# Tuning an antibody Fv against a Dictyobacter DUF2795 protein

The target is a DUF2795 domain-containing protein from Dictyobacter: MAKAESVNIDQYLQGLKFPVQREELVNHARKQGADEQTCRQLNQLPNLHYRTINEVNRDWQQSWDDNKASRN

The starting binder is an antibody Fv: VH: QVQLVQSGGEVKKPGASVKVSCKASGYTFTDSLISWVRQAPGQGLEWMGWINPDTGSTNYEQKFQGRVTMTTDTSTGTAYMELRSLTSDDTAVYYCARYRLSTEEEPYISAMDVWGQGTTVTVSS VL: DIQLTQSPDSLAVSLGERATINCKSSQSLYYSDGGKNDLAWYQQKPGQPPKLLIYWASTRASGVPDRFSGSGSGTDFTLTISSLQAEDVAVYYCQQTYKIPFTFGGGTKVDIK

Backbone model:
Amino acid sequence: MAKAESVNIDQYLQGLKFPVQREELVNHARKQGADEQTCRQLNQLPNLHYRTINEVNRDWQQSWDDNKASRN
Amino acid sequence: QVQLVQSGGEVKKPGASVKVSCKASGYTFTDSLISWVRQAPGQGLEWMGWINPDTGSTNYEQKFQGRVTMTTDTSTGTAYMELRSLTSDDTAVYYCARYRLSTEEEPYISAMDVWGQGTTVTVSS
Amino acid sequence: DIQLTQSPDSLAVSLGERATINCKSSQSLYYSDGGKNDLAWYQQKPGQPPKLLIYWASTRASGVPDRFSGSGSGTDFTLTISSLQAEDVAVYYCQQTYKIPFTFGGGTKVDIK
């Protein structure tokens, strides 16, 4: 299965301190200019809190891959 | 020197509320979470929740949802925990403790590294 | 929620002898990013707040004597006091910081025999 390229959210996570709750993550991303769709997708991530930026990006990539697969 | 200094002990009647203060010094207040932990007489430690002084965000342990409010005043570096609708089961020593936040440039310590001296709350009829 | 079970509930150890305290978690505390276990150990002497001894299962906090060591990974953890001293009489608690709520073990009381 070819790996789909996700929307890059790194710019929206700059300055974020950890651990962070999902609500705080979404609010931070909104302040950094993420659009409503990106914020909605971040709010659907599976964990209620995150310990590192790698953990956020891992769940984001998985969420993106799942959404892409279901649309096809 | 990093220090958390709590308000003095209190005696309350059932049904009342208590608000405990925790004044932080020696570090940048918004670089750490403040956790609240209690200990009933002769019992172990019970995590109540935390507040992020930078964002105002709180996370409360389920058994305290609806009865606890955690706040901060960043201008004084002080955290507050208010527990409402007290019963005798709430008789305990209440501690605040620092849990450091981290960025990519600093290693985090996944623990409560500095503790307040504790505040005894006694609930008696 | 993650439950931590400490054993024993209490132990008495002669001065200069080894004390061993166990903590078992209902779930793995191993976090693959960084290769860390999110388990801490605290010492609480009578009338005092808890004091951090060990974090990441095996890292001594600043100022903690070498006789205190932590070991273990995943679900099984141990605090060892290699040569018990009089000032080590206390209750010892493990705590997981892997997942909210951050739960504590029930405590282990260490006394001098």

The site has two parts. VH covers a target loop running through Lys17, Phe18, Pro19 and Gln21 and reaches Glu24 in the following helix. VL meets a more polar patch, made of target loop residues His49, Arg51 and Thr52 and helical residues Glu55 and Arg58.

Binder residues always carry a VH or VL label here, and unlabelled residues belong to the target. Numbering is sequential along each chain and follows no antibody scheme. All structures and binding outcomes are computed, not measured. Each mutant is compared with the parent sequence, meaning the best design so far.

## 1. VH R100E

VH Arg100, in CDR-H3, only grazes Phe18. Reversing its charge is predicted to improve binding, and the mutant becomes the parent sequence.

The glutamate makes equally little contact, so direct interactions don't explain the gain. It may suit the wider electrostatics of a site containing Lys17 and Arg51.

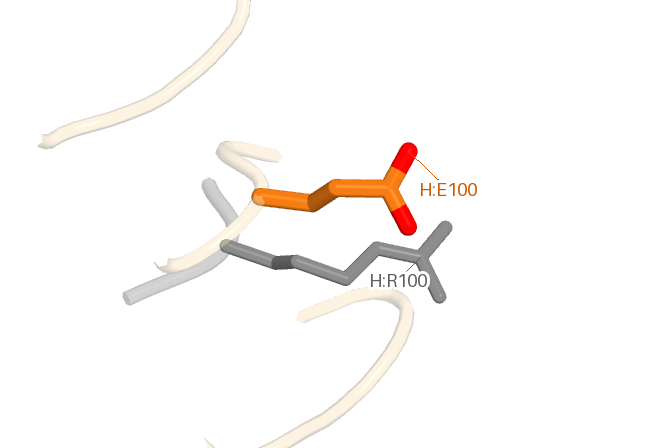
VH R100E, with the old side chain gray and the new one orange; target residues, blue in other close-ups, are too distant to appear. Here and below, any dashes link polar atoms that lie close in one sampled model; the text goes by what most predictions agree on, which may be fewer bonds.

## 2. VH T55F and VL Y98M

VH Thr55 in CDR-H2 rests against Glu24 and hydrogen-bonds to it. VL Tyr98 in CDR-L3 lies against Arg51 and makes a backbone hydrogen bond to it. Computed binding goes up, and both mutations are kept.

VH Phe55 spans Glu24 and His28, while VL Met98 only brushes Arg51. VH Ser57 switches its hydrogen bond from Gln21 to Glu24, VH Asn52 loses its bond to Glu24, and VL Asp33 comes near the like-charged Glu55. Broader coverage of the helix may outweigh the costs, though neither mutation is tested alone.

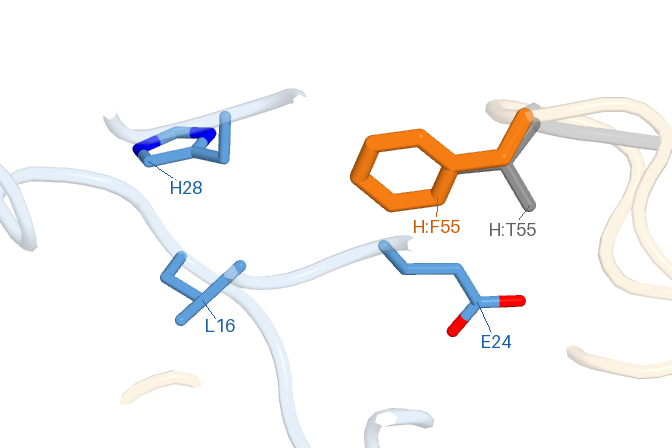
VH T55F beside target Leu16, Glu24 and His28.

## 3. VH L101T and VH S110E

Within CDR-H3, VH Leu101 lies across Lys17, Phe18 and Pro19, whereas VH Ser110 has no stable contact. The pair brings a large predicted loss and is dropped.

The mutant cannot be placed reliably on the target, so its contacts are unknown. A short, polar threonine would probably cover the loop poorly, but the added charge could also contribute.

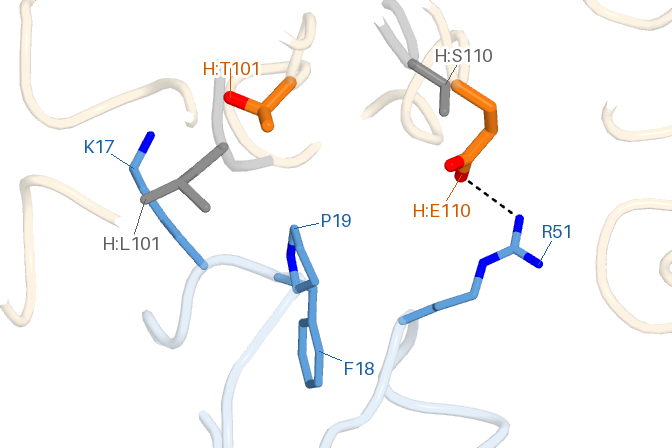
VH L101T and VH S110E with target Lys17, Phe18, Pro19 and Arg51.

## 4. VH D54S and VH T58Y

In CDR-H2, VH Asp54 makes no lasting contact, and VH Thr58 forms a backbone hydrogen bond to Gln21. This mutant is strongly disfavored by the calculation, so the parent sequence stands.

VH Ser54 stays off the target and VH Tyr58 preserves the backbone bond, but VH Phe55 loses contact with His28. The loop may have shifted, although so small a change hardly explains the size of the loss.

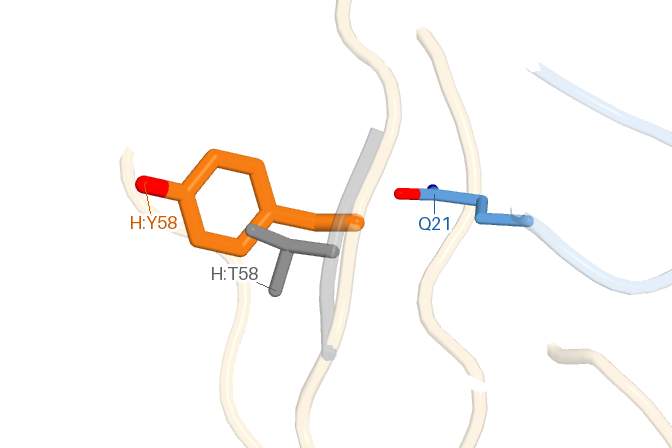
VH T58Y next to target Gln21.

## 5. VH N59M and VH S102G

VH Asn59 in CDR-H2 now only skims Gln21 and His49. VH Ser102 in CDR-H3 shares a backbone-to-backbone hydrogen bond with Phe18. Together the mutations are expected to enhance affinity, and both carry forward.

VH Met59 settles against Gln21 and His49, and VH Gly102 retains the backbone bond. VH Tyr108 gains packing against Phe18 and Pro19, and VH Asn52 recovers its bond to Glu24. Methionine's reach and the room left by glycine could both help.

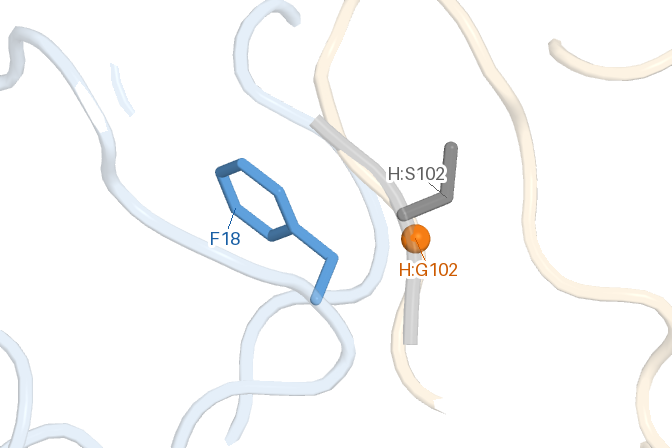
VH S102G alongside target Phe18.

## 6. VH G102M

VH Gly102 holds Phe18 through its backbone. Putting methionine here is predicted to impair binding, and glycine stays.

The backbone bond survives, but VH Tyr108 no longer packs against Phe18 and Pro19. That packing was also absent with serine, suggesting that a side chain here hinders the way CDR-H3 settles onto the target.

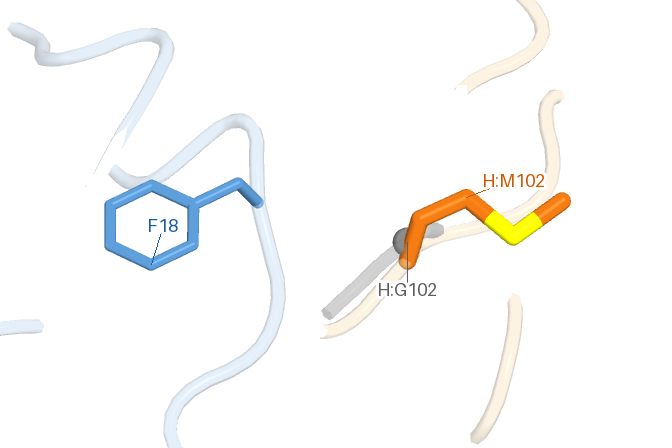
VH G102M alongside target Phe18.

## 7. VH W50Y and VL D33Y

VH Trp50 in CDR-H2 sits against Pro19. VL Asp33 in CDR-L1 rests on Thr52, hydrogen-bonds to Thr52 and Asn54, and forms a salt bridge with Arg58. Computed binding goes down, and neither tyrosine is kept.

VH Tyr50 leaves Pro19 and just reaches Gln21 and His49. VL Tyr33 trades the polar bonds for packing against Asn54 and Glu55, while VH Tyr108 loses a hydrogen bond to Arg51. Either mutation could be responsible.

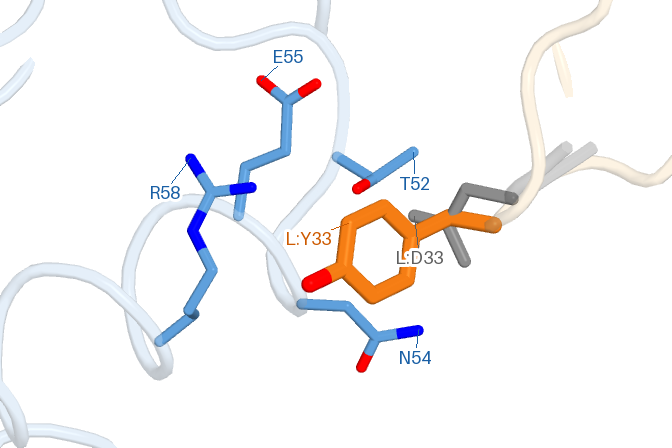
VL D33Y among target Thr52, Asn54, Glu55 and Arg58.

## 8. VL D33N

VL Asp33, the partner of Thr52, Asn54 and Arg58, is changed to its neutral amide. The result is a predicted loss, leaving the parent sequence unchanged.

VL Asn33 has only glancing contact with Thr52, Asn54 and Glu55, and the salt bridge is gone. Since the two side chains are nearly the same size, the negative charge probably anchors this position.

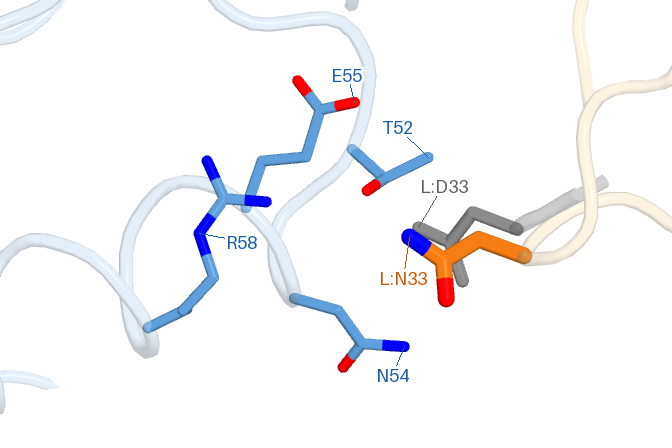
VL D33N among target Thr52, Asn54, Glu55 and Arg58.

## 9. VH S110R

In the current parent sequence, VH Ser110 lightly touches Arg51. Arginine at this position is expected to reduce affinity and is not retained.

The longer side chain gains no firmer contact, and VH Tyr108 loses its hydrogen bond to Arg51. A positive charge beside the target's arginine may disturb its placement.

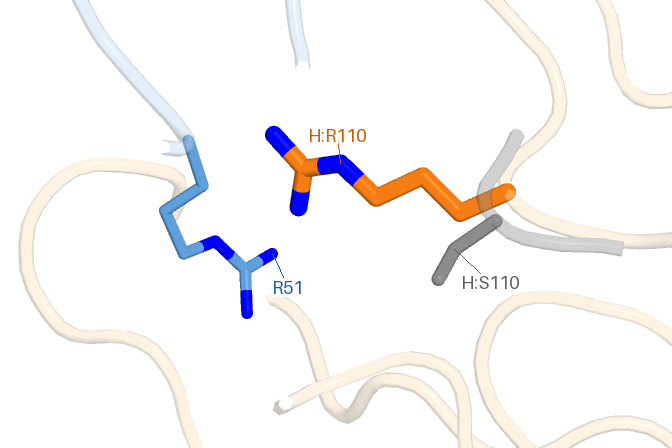
VH S110R near target Arg51.

## 10. VH W50F and VL T97W

VH Trp50 presses against Pro19, and VL Thr97 in CDR-L3 grazes Arg51. With both replaced, computed binding falls sharply, and the mutant is set aside.

VH Phe50 has no stable contact, and VL Trp97 still only grazes Arg51. VH Tyr99 and VH Leu101 also lose Pro19. Neither smaller aromatic tried at VH position 50 holds this proline, so tryptophan's broad ring may organize the cluster, though both tests include a second mutation.

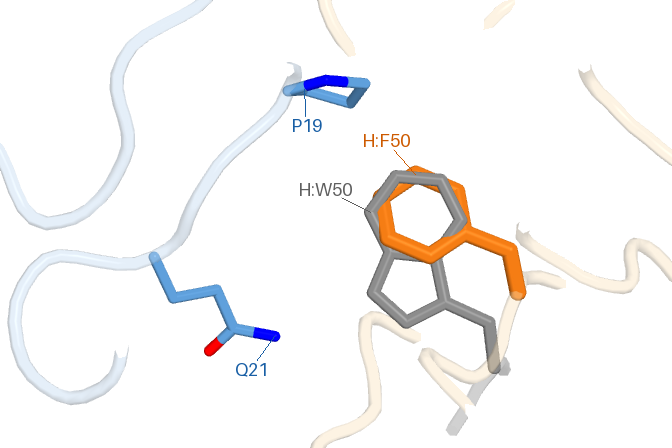
VH W50F with target Pro19 and Gln21.

## 11. VH S57N

VH Ser57 in CDR-H2 packs against Glu24 and hydrogen-bonds to it. Asparagine is predicted to impair binding severely, so the parent sequence keeps serine.

VH Asn57 still touches Glu24, but its hydrogen bond moves to Glu23. The longer amide seems poorly placed to replace a short hydroxyl as a donor to Glu24.

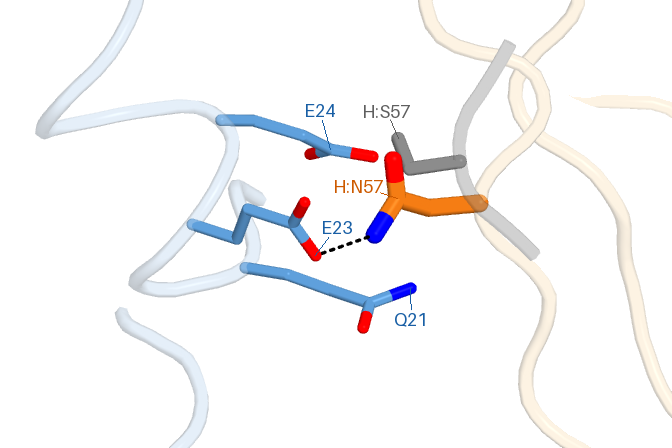
VH S57N facing target Gln21, Glu23 and Glu24.

## 12. VH S57T and VH Y108S

VH Ser57 bonds to Glu24, while VH Tyr108 in CDR-H3 lies against Phe18, Pro19 and Arg51 and hydrogen-bonds to the last. The calculation favors this mutant, which becomes the parent sequence.

VH Thr57 keeps the Glu24 bond and packs against both Glu23 and Glu24. VH Ser108 barely reaches Phe18, but VH Thr103 now meets Lys17. Threonine's extra methyl group and an adjusted CDR-H3 may together offset the lost tyrosine contacts; their contributions cannot be separated.

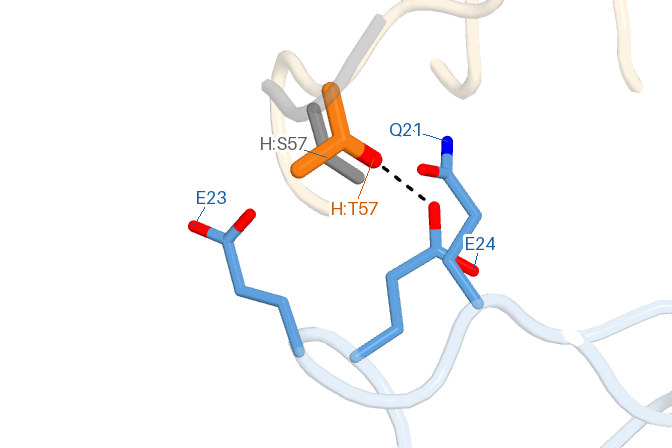
VH S57T facing target Gln21, Glu23 and Glu24.

## 13. VH L101V and VL D33R

VH Leu101 covers Lys17, Phe18 and Pro19. VL Asp33 bonds to Thr52 and pairs with Arg58, despite lying near Glu55. A large predicted loss follows, and both mutations are discarded.

VH Val101 retains Lys17 and Phe18 but misses Pro19, and VL Arg33 only packs against Asn54. Hydrogen bonds present in the parent sequence also disappear, from VL Tyr31 to Glu55 and through the backbone between VL Met98 and Arg51. Shorter reach and repulsion from Arg58 are both plausible causes.

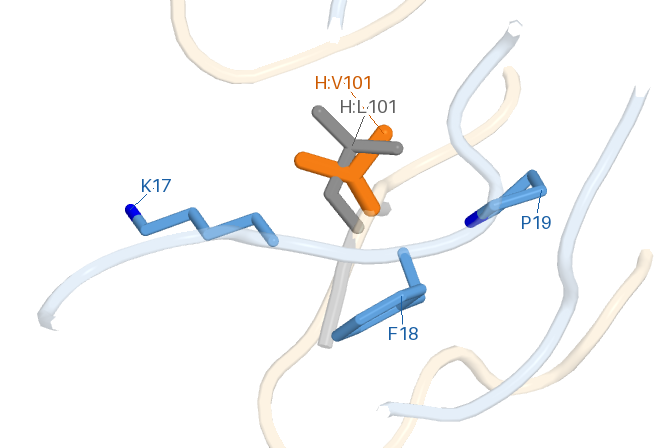
VH L101V against target Lys17, Phe18 and Pro19.

## 14. VL Y31Q and VL T97Y

VL Tyr31 in CDR-L1 lies across Arg51, Thr52 and Glu55, hydrogen-bonding to Thr52 and Glu55. VL Thr97 brushes Arg51. The mutations are expected to reduce affinity and do not carry forward.

VL Gln31 only skims Arg51 and Thr52, and VL Tyr97 finds no stable contact, although VL Met98 gains packing against Arg51. Glutamine probably cannot replace the combination of a flat ring and a hydroxyl, but its effect is not isolated.

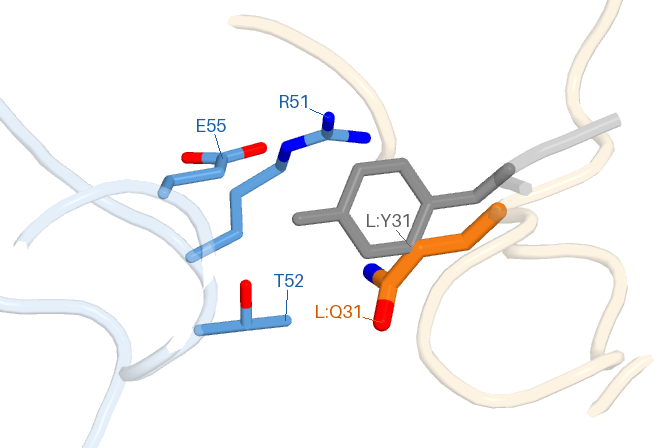
VL Y31Q with target Arg51, Thr52 and Glu55.

## 15. VH L33Y and VL D33G

VH Leu33 in CDR-H1 has marginal contact with Pro19, while VL Asp33 engages Thr52 and Arg58. The mutant is disfavored by the calculation, and the parent sequence stands.

VH Tyr33 packs against Pro19, Gln21 and Glu24, with hydrogen bonds to Glu24 and the Gln21 backbone. VL Gly33 loses touch with the target. VH Thr58 and VL Met98 lose their backbone bonds to Gln21 and Arg51, respectively, though VL Met98 gains packing there. These losses may mask a useful tyrosine, which is never tested alone.

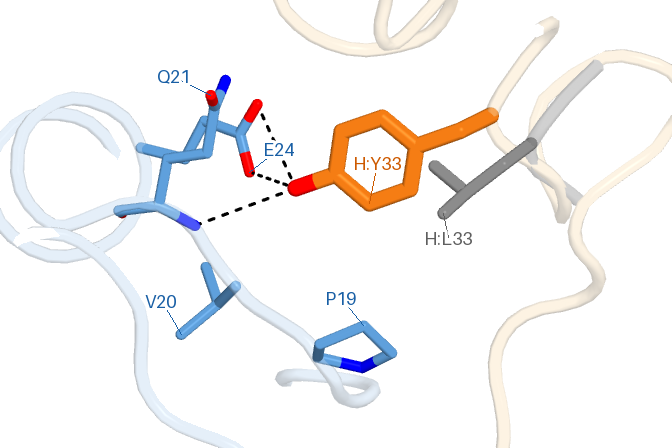
VH L33Y beside target Pro19, Val20, Gln21 and Glu24.

## What the predictions favor

The best design overall is mutant 12: VH: QVQLVQSGGEVKKPGASVKVSCKASGYTFTDSLISWVRQAPGQGLEWMGWINPDFGTTMYEQKFQGRVTMTTDTSTGTAYMELRSLTSDDTAVYYCARYELGTEEEPSISAMDVWGQGTTVTVSS VL: DIQLTQSPDSLAVSLGERATINCKSSQSLYYSDGGKNDLAWYQQKPGQPPKLLIYWASTRASGVPDRFSGSGSGTDFTLTISSLQAEDVAVYYCQQTMKIPFTFGGGTKVDIK

It carries VH T55F, S57T, N59M, R100E, S102G and Y108S, plus VL Y98M. Its predicted binding is far better than that of the starting Fv, and confidence in the modelled interface is moderate.

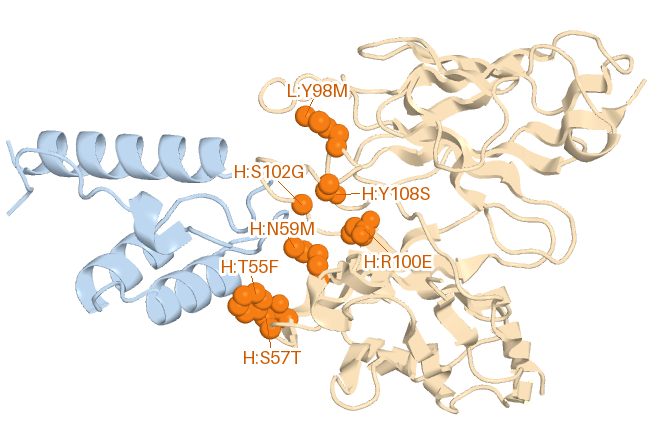
The final complex, with the target pale blue, the binder pale orange and side chains that differ from the start as orange spheres.

On the target's Lys17 to Pro19 loop, the predictions favor substantial hydrophobic side chains: VH Trp50, VH Tyr99 and VH Leu101. VH Asp31 pairs with Lys17, and a minimal VH Gly102 bonds to the Phe18 backbone. Glutamate is preferred to arginine at VH position 100.

Around Gln21 and Glu24, they favor a short hydroxyl side chain at VH position 57, supported by hydrogen bonds from VH Asn52 and VH Thr58. The best design adds packing from VH Met59 on Gln21 and from VH Phe55, now on Glu24 and Asn27, though each arrived with another mutation.

On the polar patch, they favor aromatic VL Tyr31 and a negative charge at VL position 33 facing Arg58. VL Asp38 pairing with Arg51 and VL Ile100 resting on His49 complete this side.

The calculations argue against asparagine at VH position 57, bulk at VH position 102, positive charge at VH position 110 and removal of the acid at VL position 33. With less certainty, since the evidence comes from paired mutations, they also argue against large aromatics at VL position 97 and against shrinking VH Trp50, VH Leu101 or VL Tyr31.